The target was an acetyltransferase from Brevundimonas.

Target sequence: MQEDTTLVWLGLFGAGGHAREMVESALRVAEQTPGLAPDRVVLVDRAGSGPVSGVAVLSEQEFASRPGRRLFVTAVGDGRLRRKLDAAARATGAEPVSVIDPSARVSPDAGVRAGALISPFALISAGAVVGEGFQANYYAHVSHDCRIGDWVTLGPKAGVNGHVEIGDNVTIGAGAIIRNGGPDRPLRIGRDAVIGMGAVVIADVPEGATVMGNPARVRANS

Starting minibinder sequence: MTLYKKMIKSLKFVERRLKERGVDPEDIEDFIRFLRAVNITDEDFINSNPRKDVIAFVGEEAREWLSFIFGLTDEEKKELLREFKKEVDR

In silico complex, binder last:
């Protein structure tokens, strides 16, 4: 028998609540992916376990040993963790793909790099450019002309208004709102910043800062 | 001292225990940064929540770190949680 190049697996790295929520979206993606049968959409964690929500859970080693093409998306919530898992999976020869729920709207004029996990009803608007490993939760939106770095996480209902630049590894908490910038003066959120749940950001956020509240202010640790 | 502030002060304990388990220092640093950020952004929830288990990693993402990066078994996670709780209560 020739090499089994038509057999496809899709591993969602994570077995927690959000990974389980995205299985349904992944199954819809599988319907459009030749060679990817529903029983080859699996969850992946370090050790493996019994099925979760009717879906097989493989260890990282078990997934790495599957024949054919191995596609993956990281489905854990923390962006730094996603980056580490992505690197490890690629080292086994697995290929990152995006899982974008069919109910999400990604503008044809937007660019979204590999490894995105985009939940139902999320919105990525015209002119937005989004880096690797992006995660947008339910109802999150990225408005026009935003530039989003790698490993960024938008919590449920997080809103990024137009002309915002977001550095790598930024986490935007559930329900947070980022004010629009201008075409000549975007609002900037520095790499590694954390935007608290429900925060209203009206000014640039420094690299590594944690901000909370309305209006959002930098939070000291103490 | 609020429960939140006790948890923040106890992050050094978590760092130390992970170092003792031989975990890569860079991975420990990233995890501690994550825990600090989550505890800060959830301050109102933590301080207003009477549940005693809120200090047990503040959600599913911490558990994902412990499993994926640190390779802890369910029993090892339980042991670490008990030790952490004792440190916070001290």
């Amino acid at each position: 028998m020739q090499e089994d190049t038509t057999l496809v697996w899709l591993g969602l790295f994570g077995a927690g609540g959000h990974a389980r929520e995205m299985v349904e979206s992944a199954l819809r993606v599988a319907e459009q992916t030749p060679g990817l049968a529903p029983d080859r959409v699996v969850l992946v964690d370090r050790a493996g376990s019994g099925p979760v929500s009717g879906v097989a859970v493989l260890s990282e080693q078990e997934f790495a040993s599957r024949p054919g093409r191995r596609l993956f998306v990281t489905a854990v919530g923390d962006g730094r963790l996603r980056r580490k898992l992505d690197a490890a999976a690629r080292a086994t020869g697995a290929e990152p793909v995006s899982v974008i729920d069919p109910s999400a709207r990604v503008s044809p004029d937007a660019g979204v790099r590999a490894g995105a996990l985009i939940s139902p009803f999320a919105l990525i608007s015209a002119g937005a450019v989004v880096g690797e490993g992006f995660q947008a939760n339910y109802y999150a939106h990225v408005s026009h002309d935003c530039r989003i770095g790698d490993w960024v996480t938008l919590g449920p209902k997080a809103g990024v208004n137009g002309h915002v630049e977001i550095g790598d590894n930024v986490t935007i908490g559930a329900g947070a709102i980022i004010r629009n910038g201008g075409p000549d003066r975007p609002l900037r959120i520095g790499r590694d910043a954390v935007i608290g749940m429900g925060a209203v950001v009206i000014a640039d956020v420094p690299e590594g800062a944690t901000v909370m509240g309305n209006p959002a202010r930098v939070r000291a640790n103490s | 001292m609020t429960l939140y502030k006790k948890m923040i002060k106890s992050l050094k304990f978590v760092e130390r225990r992970l170092k003792e388990r031989g975990v890569d220092p860079e991975d420990i640093e990233d995890f501690i940064r994550f825990l600090r950020a989550v505890n800060i952004t959830d301050e109102d929830f933590i301080n207003s929540n009477p549940r005693k288990d809120v200090i047990a990693f503040v959600g599913e993402e911490a558990r994902e770190w412990l499993s994926f990066i640190f390779g802890l078994t369910d029993e090892e996670k339980k042991e670490l949680l008990r030790e952490f709780k004792k440190e916070v209560d001290r």

Every structure here was modelled, and every effect on binding comes from a computed interface score rather than an experiment.

The first trial gave the binder tyrosine in place of Asp30 and methionine in place of Glu64. Asp30, on helix 2, had formed salt bridges with target Arg80, Arg83 and Lys84; Glu64, on helix 3, had touched target Val76 and hydrogen-bonded to the Gly77 backbone. Predicted affinity was essentially unchanged, so the starting design remained the incumbent, the best design so far. In a shifted pose, Tyr30 hydrogen-bonded to target Asp78 and Asn169, and Met64 stayed against Val76. Binder Asp27 and Glu61 picked up the bonds to Arg80 and Gly77, probably offsetting the losses.

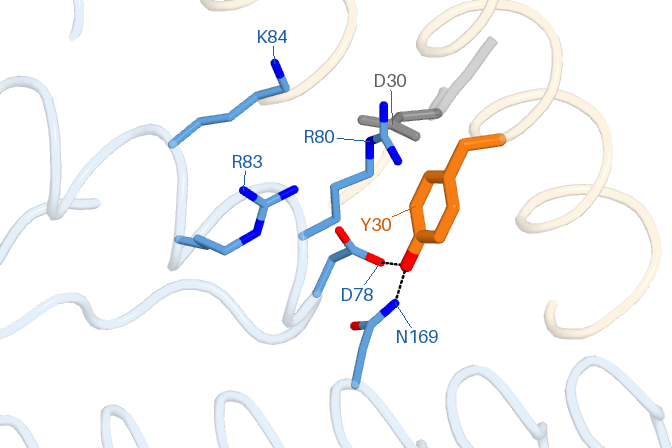
Tyrosine (orange) in place of Asp30 (gray), with target Asp78, Arg80, Arg83, Lys84 and Asn169 in blue. Only one of the repeated predictions is pictured each time, with dashes for its possible hydrogen bonds; the description keeps to bonds found in a majority of the models.

The second trial put glutamine in place of Arg33 and valine in place of Phe68. Arg33 had sat near the like-charged target Arg80, while Phe68, on helix 3, had nestled among target Phe13, Gly14, Val44, Asp45, Glu60, Val76 and Leu85. The predicted loss was large. No reliable pose emerged, but valine may have been too short to fill that partly hydrophobic pocket.

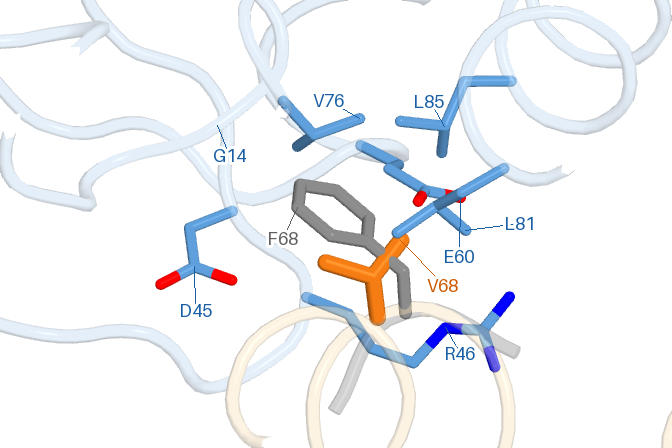
Valine in place of Phe68, with target Gly14, Val76 and Leu85.

Next came tyrosine in place of Phe34, leucine in place of Phe68 and aspartate in place of Ile69. Phe34 had rested on target Asp78, Phe68 in the pocket, and Ile69 against target Leu81 and Lys84. This variant was predicted to bind much worse, and its placement was uncertain. A reshaped pocket residue or a charge beside Leu81 could each have contributed.

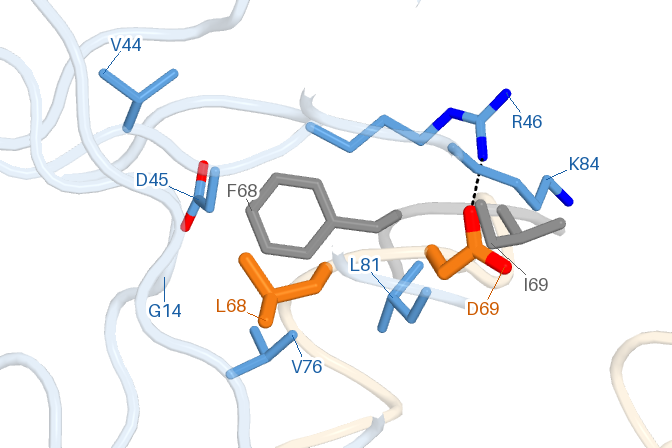
Leucine in place of Phe68 and aspartate in place of Ile69, with target Val76, Leu81 and Lys84.

The fourth trial combined leucine in place of binder Glu60, asparagine in place of Arg63 and lysine in place of Trp65. Glu60 had contacted target Gly16 and Gly17, and Arg63 had no consistent partner. Trp65 had hydrogen-bonded to target Asp78 and lain against Arg80, Leu81 and Lys84. Predicted affinity was far lower, with no dependable model of the complex. Lysine plausibly sacrificed the ring's broad packing while bringing positive charge to a basic patch.

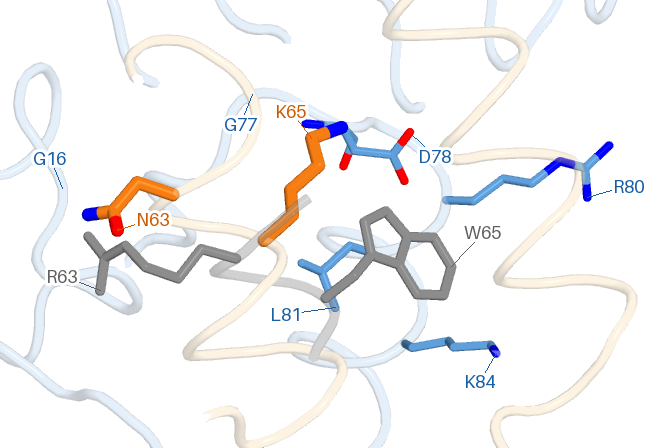
Lysine in place of Trp65 and asparagine in place of Arg63, with target Gly16, Asp78, Arg80 and Lys84.

In the fifth trial, asparagine in place of Asp30 and leucine in place of Glu64 altered the partners of that basic patch and of target Val76 and Gly77. The pair was expected to reduce affinity sharply. The binding mode was unresolved, and lost charge alone seemed an insufficient explanation, since the first trial had also neutralized both positions.

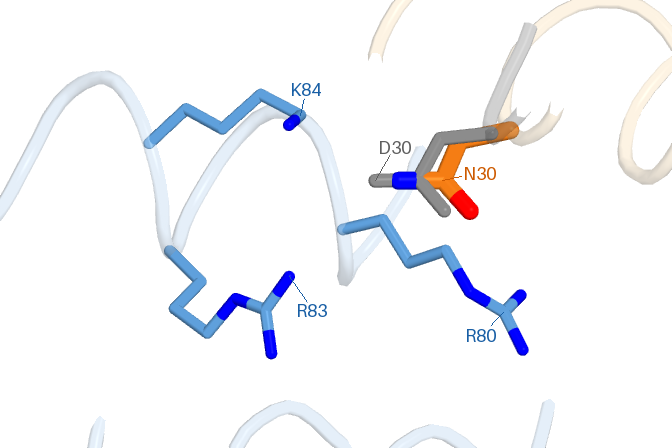
Asparagine in place of Asp30, overlaid on the earlier design's pose, with target Arg80, Arg83 and Lys84.

The sixth trial introduced arginine in place of Ile8, a helix 1 residue without regular target contact, and tyrosine in place of the pocket residue Phe68. The score was about level, and the incumbent stayed. Arg8 reached target Ser222, while Tyr68 hydrogen-bonded to the backbones of target Gly14, Val44 and Asp45 but no longer packed against Val76 or Leu85. Polar bonds may have roughly repaid the lost hydrophobic contact.

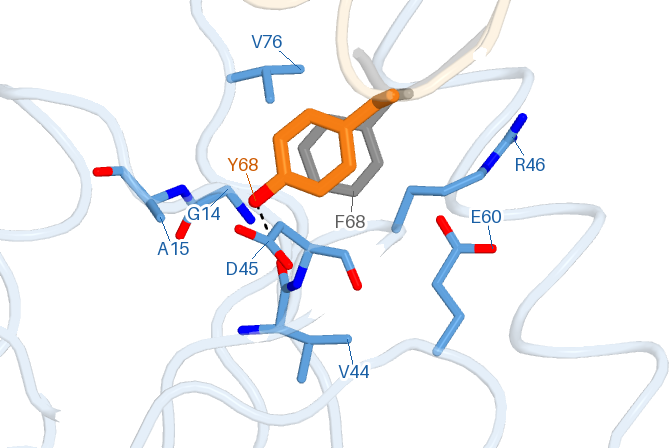
Tyrosine in place of Phe68, with target Gly14, Val44, Asp45 and Arg46.

The seventh trial tested aspartate in place of Glu43, which had formed a salt bridge with target Arg219, and glutamine in place of binder Glu60, the neighbour of target Gly16 and Gly17. Predicted affinity was lower. The shorter aspartate might have reached Arg219 less easily, though no trustworthy pose was available to check this.

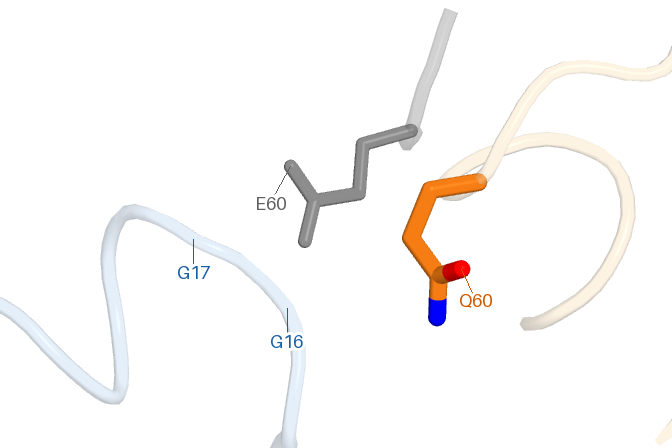
Glutamine in place of binder Glu60, with target Gly16 and Gly17.

Threonine in place of Glu61 and tryptophan in place of Glu64 made up the eighth trial. Both glutamates had met the target loop carrying Val76 and Gly77. The variant was inferior by the score and could not be positioned with confidence. A bulky tryptophan may have crowded the loop.

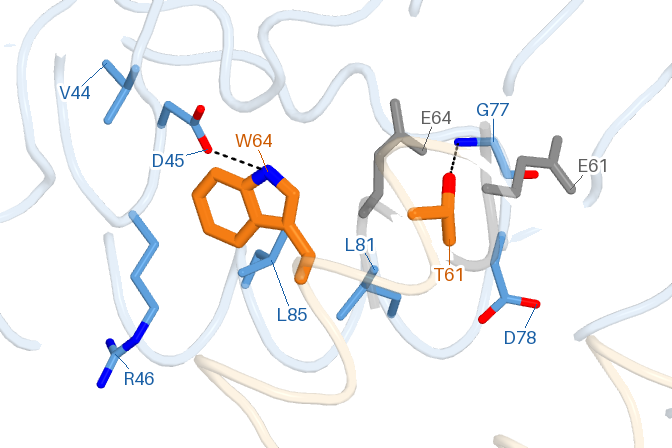
Tryptophan in place of Glu64 and threonine in place of Glu61, with target Asp45, Gly77 and Asp78.

The ninth trial brought leucine in place of Asn39, aspartate in place of Glu64 and phenylalanine in place of binder Leu81. Only Glu64 had consistently touched the target, at Val76 and Gly77; the others lay on helices 2 and 4. A large predicted gain made this the incumbent, carrying all three substitutions forward. The contacts did not explain it: Asp64 kept Val76 but approached the like-charged target Asp45, and binder Glu60 and Glu61 lost their contacts. Leu39 and Phe81 made no lasting contact, so any benefit from them presumably came through the binder's own fold.

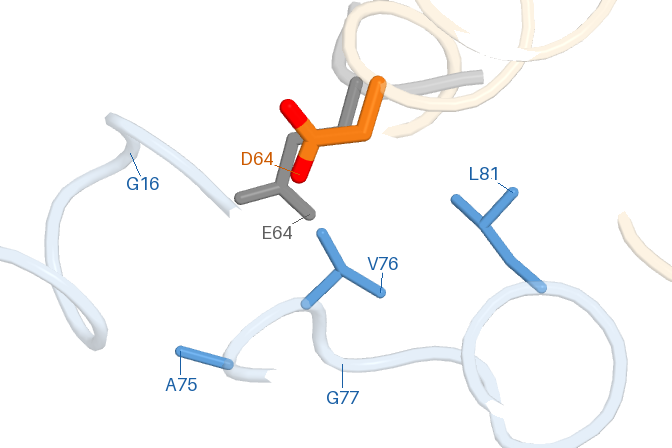
Aspartate in place of Glu64, with target Gly16, Val76 and Gly77.

The tenth trial placed glycine in place of Asp30, then paired with target Arg80 and Lys84, and isoleucine in place of Phe68 in the pocket. Predicted affinity fell far below the incumbent's. Gly30 only grazed Arg80, and Ile68 touched target Leu81 and Leu85 but missed most of the pocket. Weaker contact at both sites, along with glycine's tendency to loosen helices, could account for the loss.

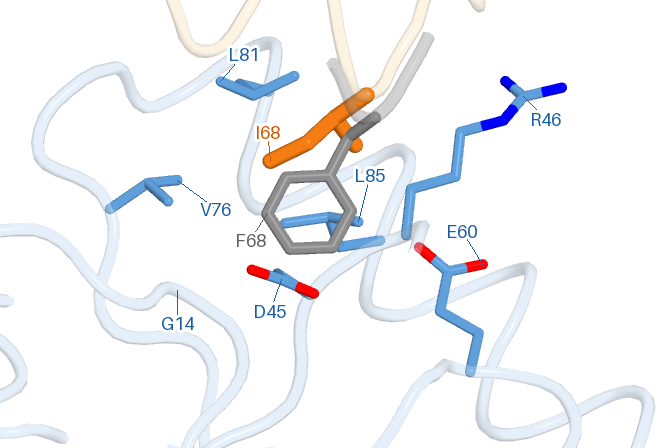
Isoleucine in place of Phe68, with target Arg46, Leu81 and Leu85.

The eleventh trial paired threonine in place of Ser67, which had brushed target Asp45 and Arg46, with methionine in place of the pocket's Phe68. The variant was predicted to bind about as well and was not retained. Thr67 remained peripheral, while Met68 reached target Gly14, Asp45 and Leu85 and kept a backbone hydrogen bond to Arg46. A long, flexible side chain could apparently stand in for the ring, perhaps helped by added packing from binder Trp65.

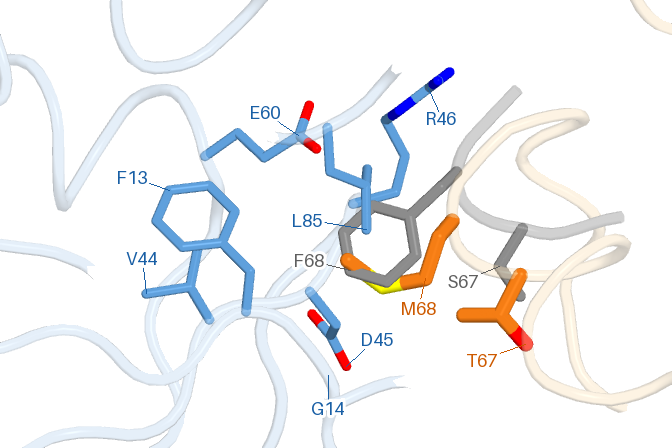
Methionine in place of Phe68 and threonine in place of Ser67, with target Gly14, Asp45, Arg46 and Leu85.

The twelfth trial used proline in place of Arg63, histidine in place of Asp64 and isoleucine in place of Phe68. Arg63 had skimmed target Ala15, Gly16 and Asp45, Asp64 had touched Val76, and Phe68 had filled the pocket. The result was far inferior by the score, with no credible pose. Proline, which lacks a backbone amide hydrogen, may have disrupted helix 3 and compounded a poor fit by isoleucine.

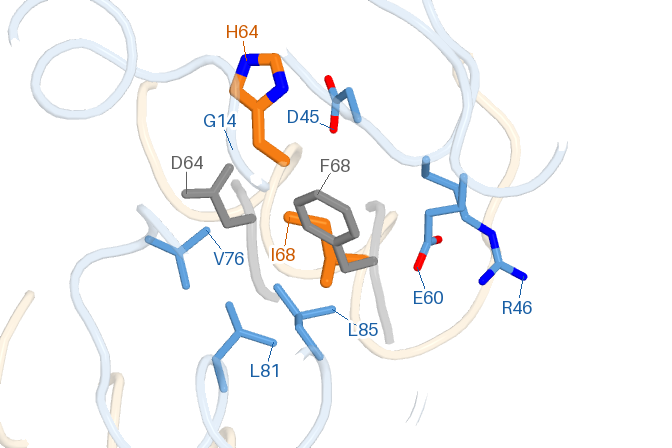
Isoleucine in place of Phe68 and histidine in place of Asp64, overlaid on the earlier design's pose, with target Asp45, Val76 and Leu85.

The thirteenth trial put glutamate in place of Asp64, which had lain by target Val76 and Asp45, and isoleucine in place of Lys77, a helix 4 residue with no stable target contact. These substitutions were expected to enhance affinity, and the variant became the incumbent. Glu64 touched Val76 without the close approach to Asp45, and binder Trp65 regained packing against target Asp78 and Arg80. Reduced repulsion may have helped, as may an indirect effect of Ile77, which stayed off the interface.

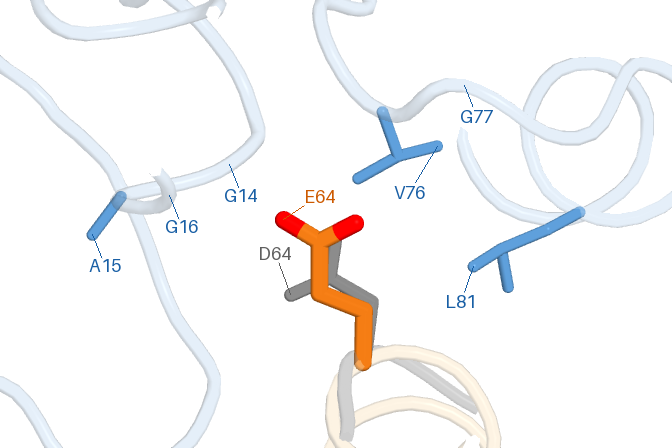
Glutamate in place of Asp64, with target Gly16, Val76 and Gly77.

The fourteenth trial changed helix 2, with lysine in place of Glu26, glutamate in place of Asp30 and leucine in place of Glu43. Glu26 had lightly touched target Arg83, Asp30 had engaged the basic patch, and Glu43 had paired with target Arg219. Predicted affinity was much lower. Glu30 kept salt bridges to Arg83 and Lys84 but not Arg80, and Leu43 scarcely reached Arg219, although binder Asp44 took over that pairing. Poorer charge matching overall was a plausible cause.

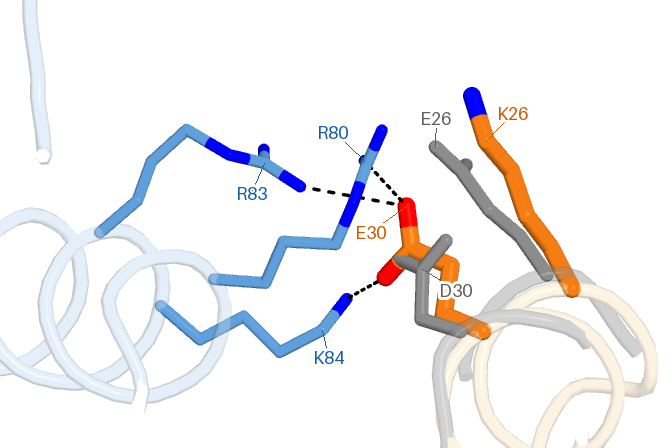
Glutamate in place of Asp30 and lysine in place of Glu26, with target Arg80, Arg83 and Lys84.

In the fifteenth trial, histidine in place of Asp30 and methionine in place of Phe34 changed the residues facing the target's basic patch and Asp78. A large predicted loss followed. His30 hydrogen-bonded to Asp78 and Arg80 but formed no salt bridges, Met34 hardly met Asp78, and binder Trp65 lost contact with target Lys84. The new bonds apparently could not cover these losses.

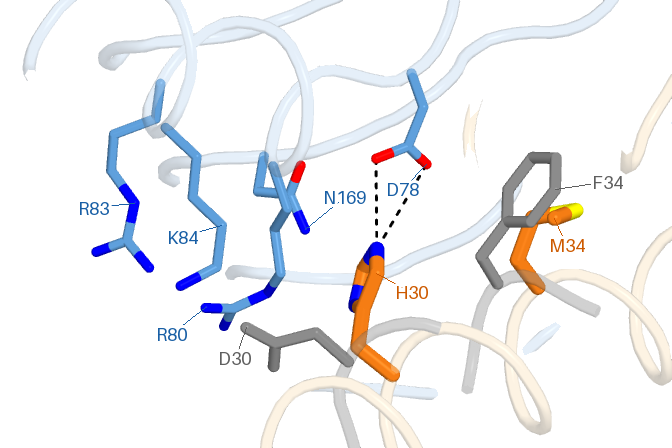
Histidine in place of Asp30 and methionine in place of Phe34, with target Asp78, Arg80 and Lys84.

The sixteenth trial tried valine in place of Glu26, at the fringe of target Arg83, and valine in place of Ile40, which had leaned on target Thr210 and Arg219. Predicted affinity hardly moved, leaving the incumbent as it was. Val26 had no regular partner and Val40 preserved both contacts, suggesting that a slightly smaller hydrophobic residue sufficed there.

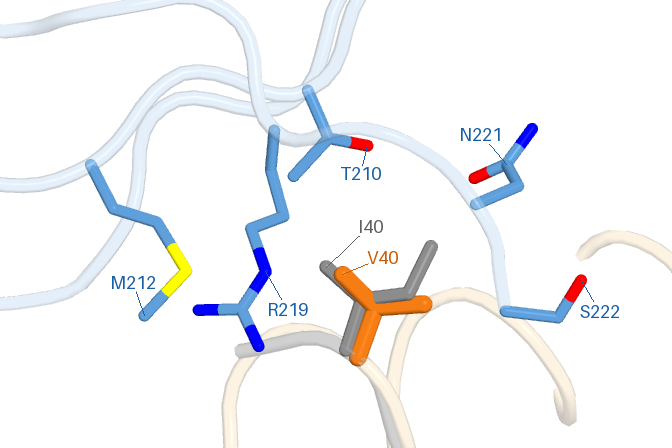
Valine in place of Ile40, with target Thr210, Met212 and Arg219.

The seventeenth trial combined arginine in place of Phe34, threonine in place of Arg63 and methionine in place of Phe68. The old residues had respectively lain on target Asp78, grazed Gly16 and occupied the pocket. The variant was predicted to bind far worse, even though Arg34 formed a salt bridge with Asp78. Thr63 had no persistent contact, and Met68 lacked the backbone hydrogen bond to target Arg46. Because methionine had been tolerated earlier, the other substitutions or the combination seemed likelier causes.

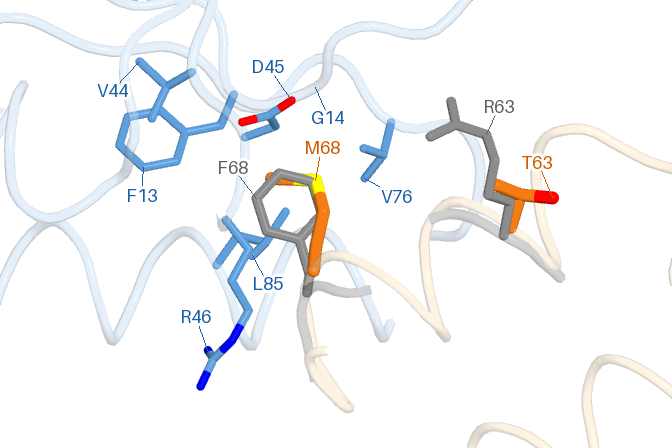
Methionine in place of Phe68 and threonine in place of Arg63, with target Gly14, Asp45, Arg46 and Leu85.

The best design overall came from the thirteenth trial: MTLYKKMIKSLKFVERRLKERGVDPEDIEDFIRFLRAVLITDEDFINSNPRKDVIAFVGEEAREWLSFIFGLTDEEIKELFREFKKEVDR

Its predicted affinity was far higher than the starting design's, and its interface was modelled with confidence. With Glu64 restored, it differed only by leucine in place of Asn39, isoleucine in place of Lys77 and phenylalanine in place of binder Leu81. None consistently touched the target, so they may have acted by supporting the binder's helices, and their individual contributions were never separated.

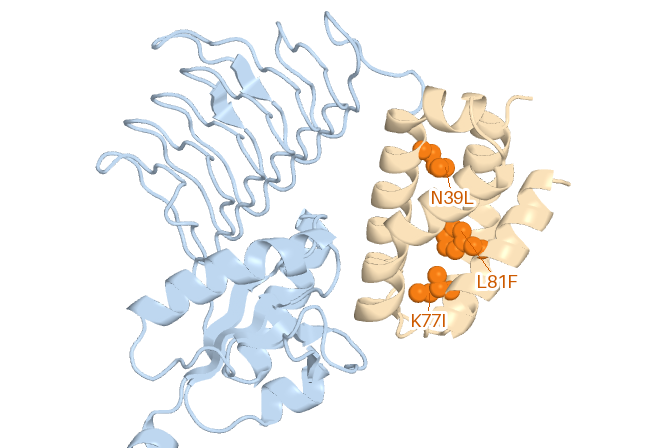
The whole final complex, with the target pale blue, the binder pale orange and the side chains that differ from the start as orange spheres.

Against this target, the predictions favored a binder anchored by large side chains on helix 3. Trp65 hydrogen-bonded to target Asp78 and, with Ile69, covered target Leu81 and Lys84. Binder position 68 suited an aromatic or long, flexible residue in the pocket by target Gly14, Val76 and Leu85, with Glu64 alongside on Val76. On helix 2, the favored arrangement set acidic Asp27 and Asp30 against the target's basic patch and Glu43 against target Arg219, with hydrophobic packing from Phe34, Ala37 and isoleucine or valine at position 40. The predictions also favored the hydrophobic set at binder positions 39, 77 and 81.

They disfavored variants with branched aliphatic residues at binder position 68, lysine at 65, aspartate at 69, proline at 63, or replacements for Phe34 or Glu43, as well as most variants lacking Asp30. Each of those substitutions came with others, so these cautions apply most firmly to the combinations tried.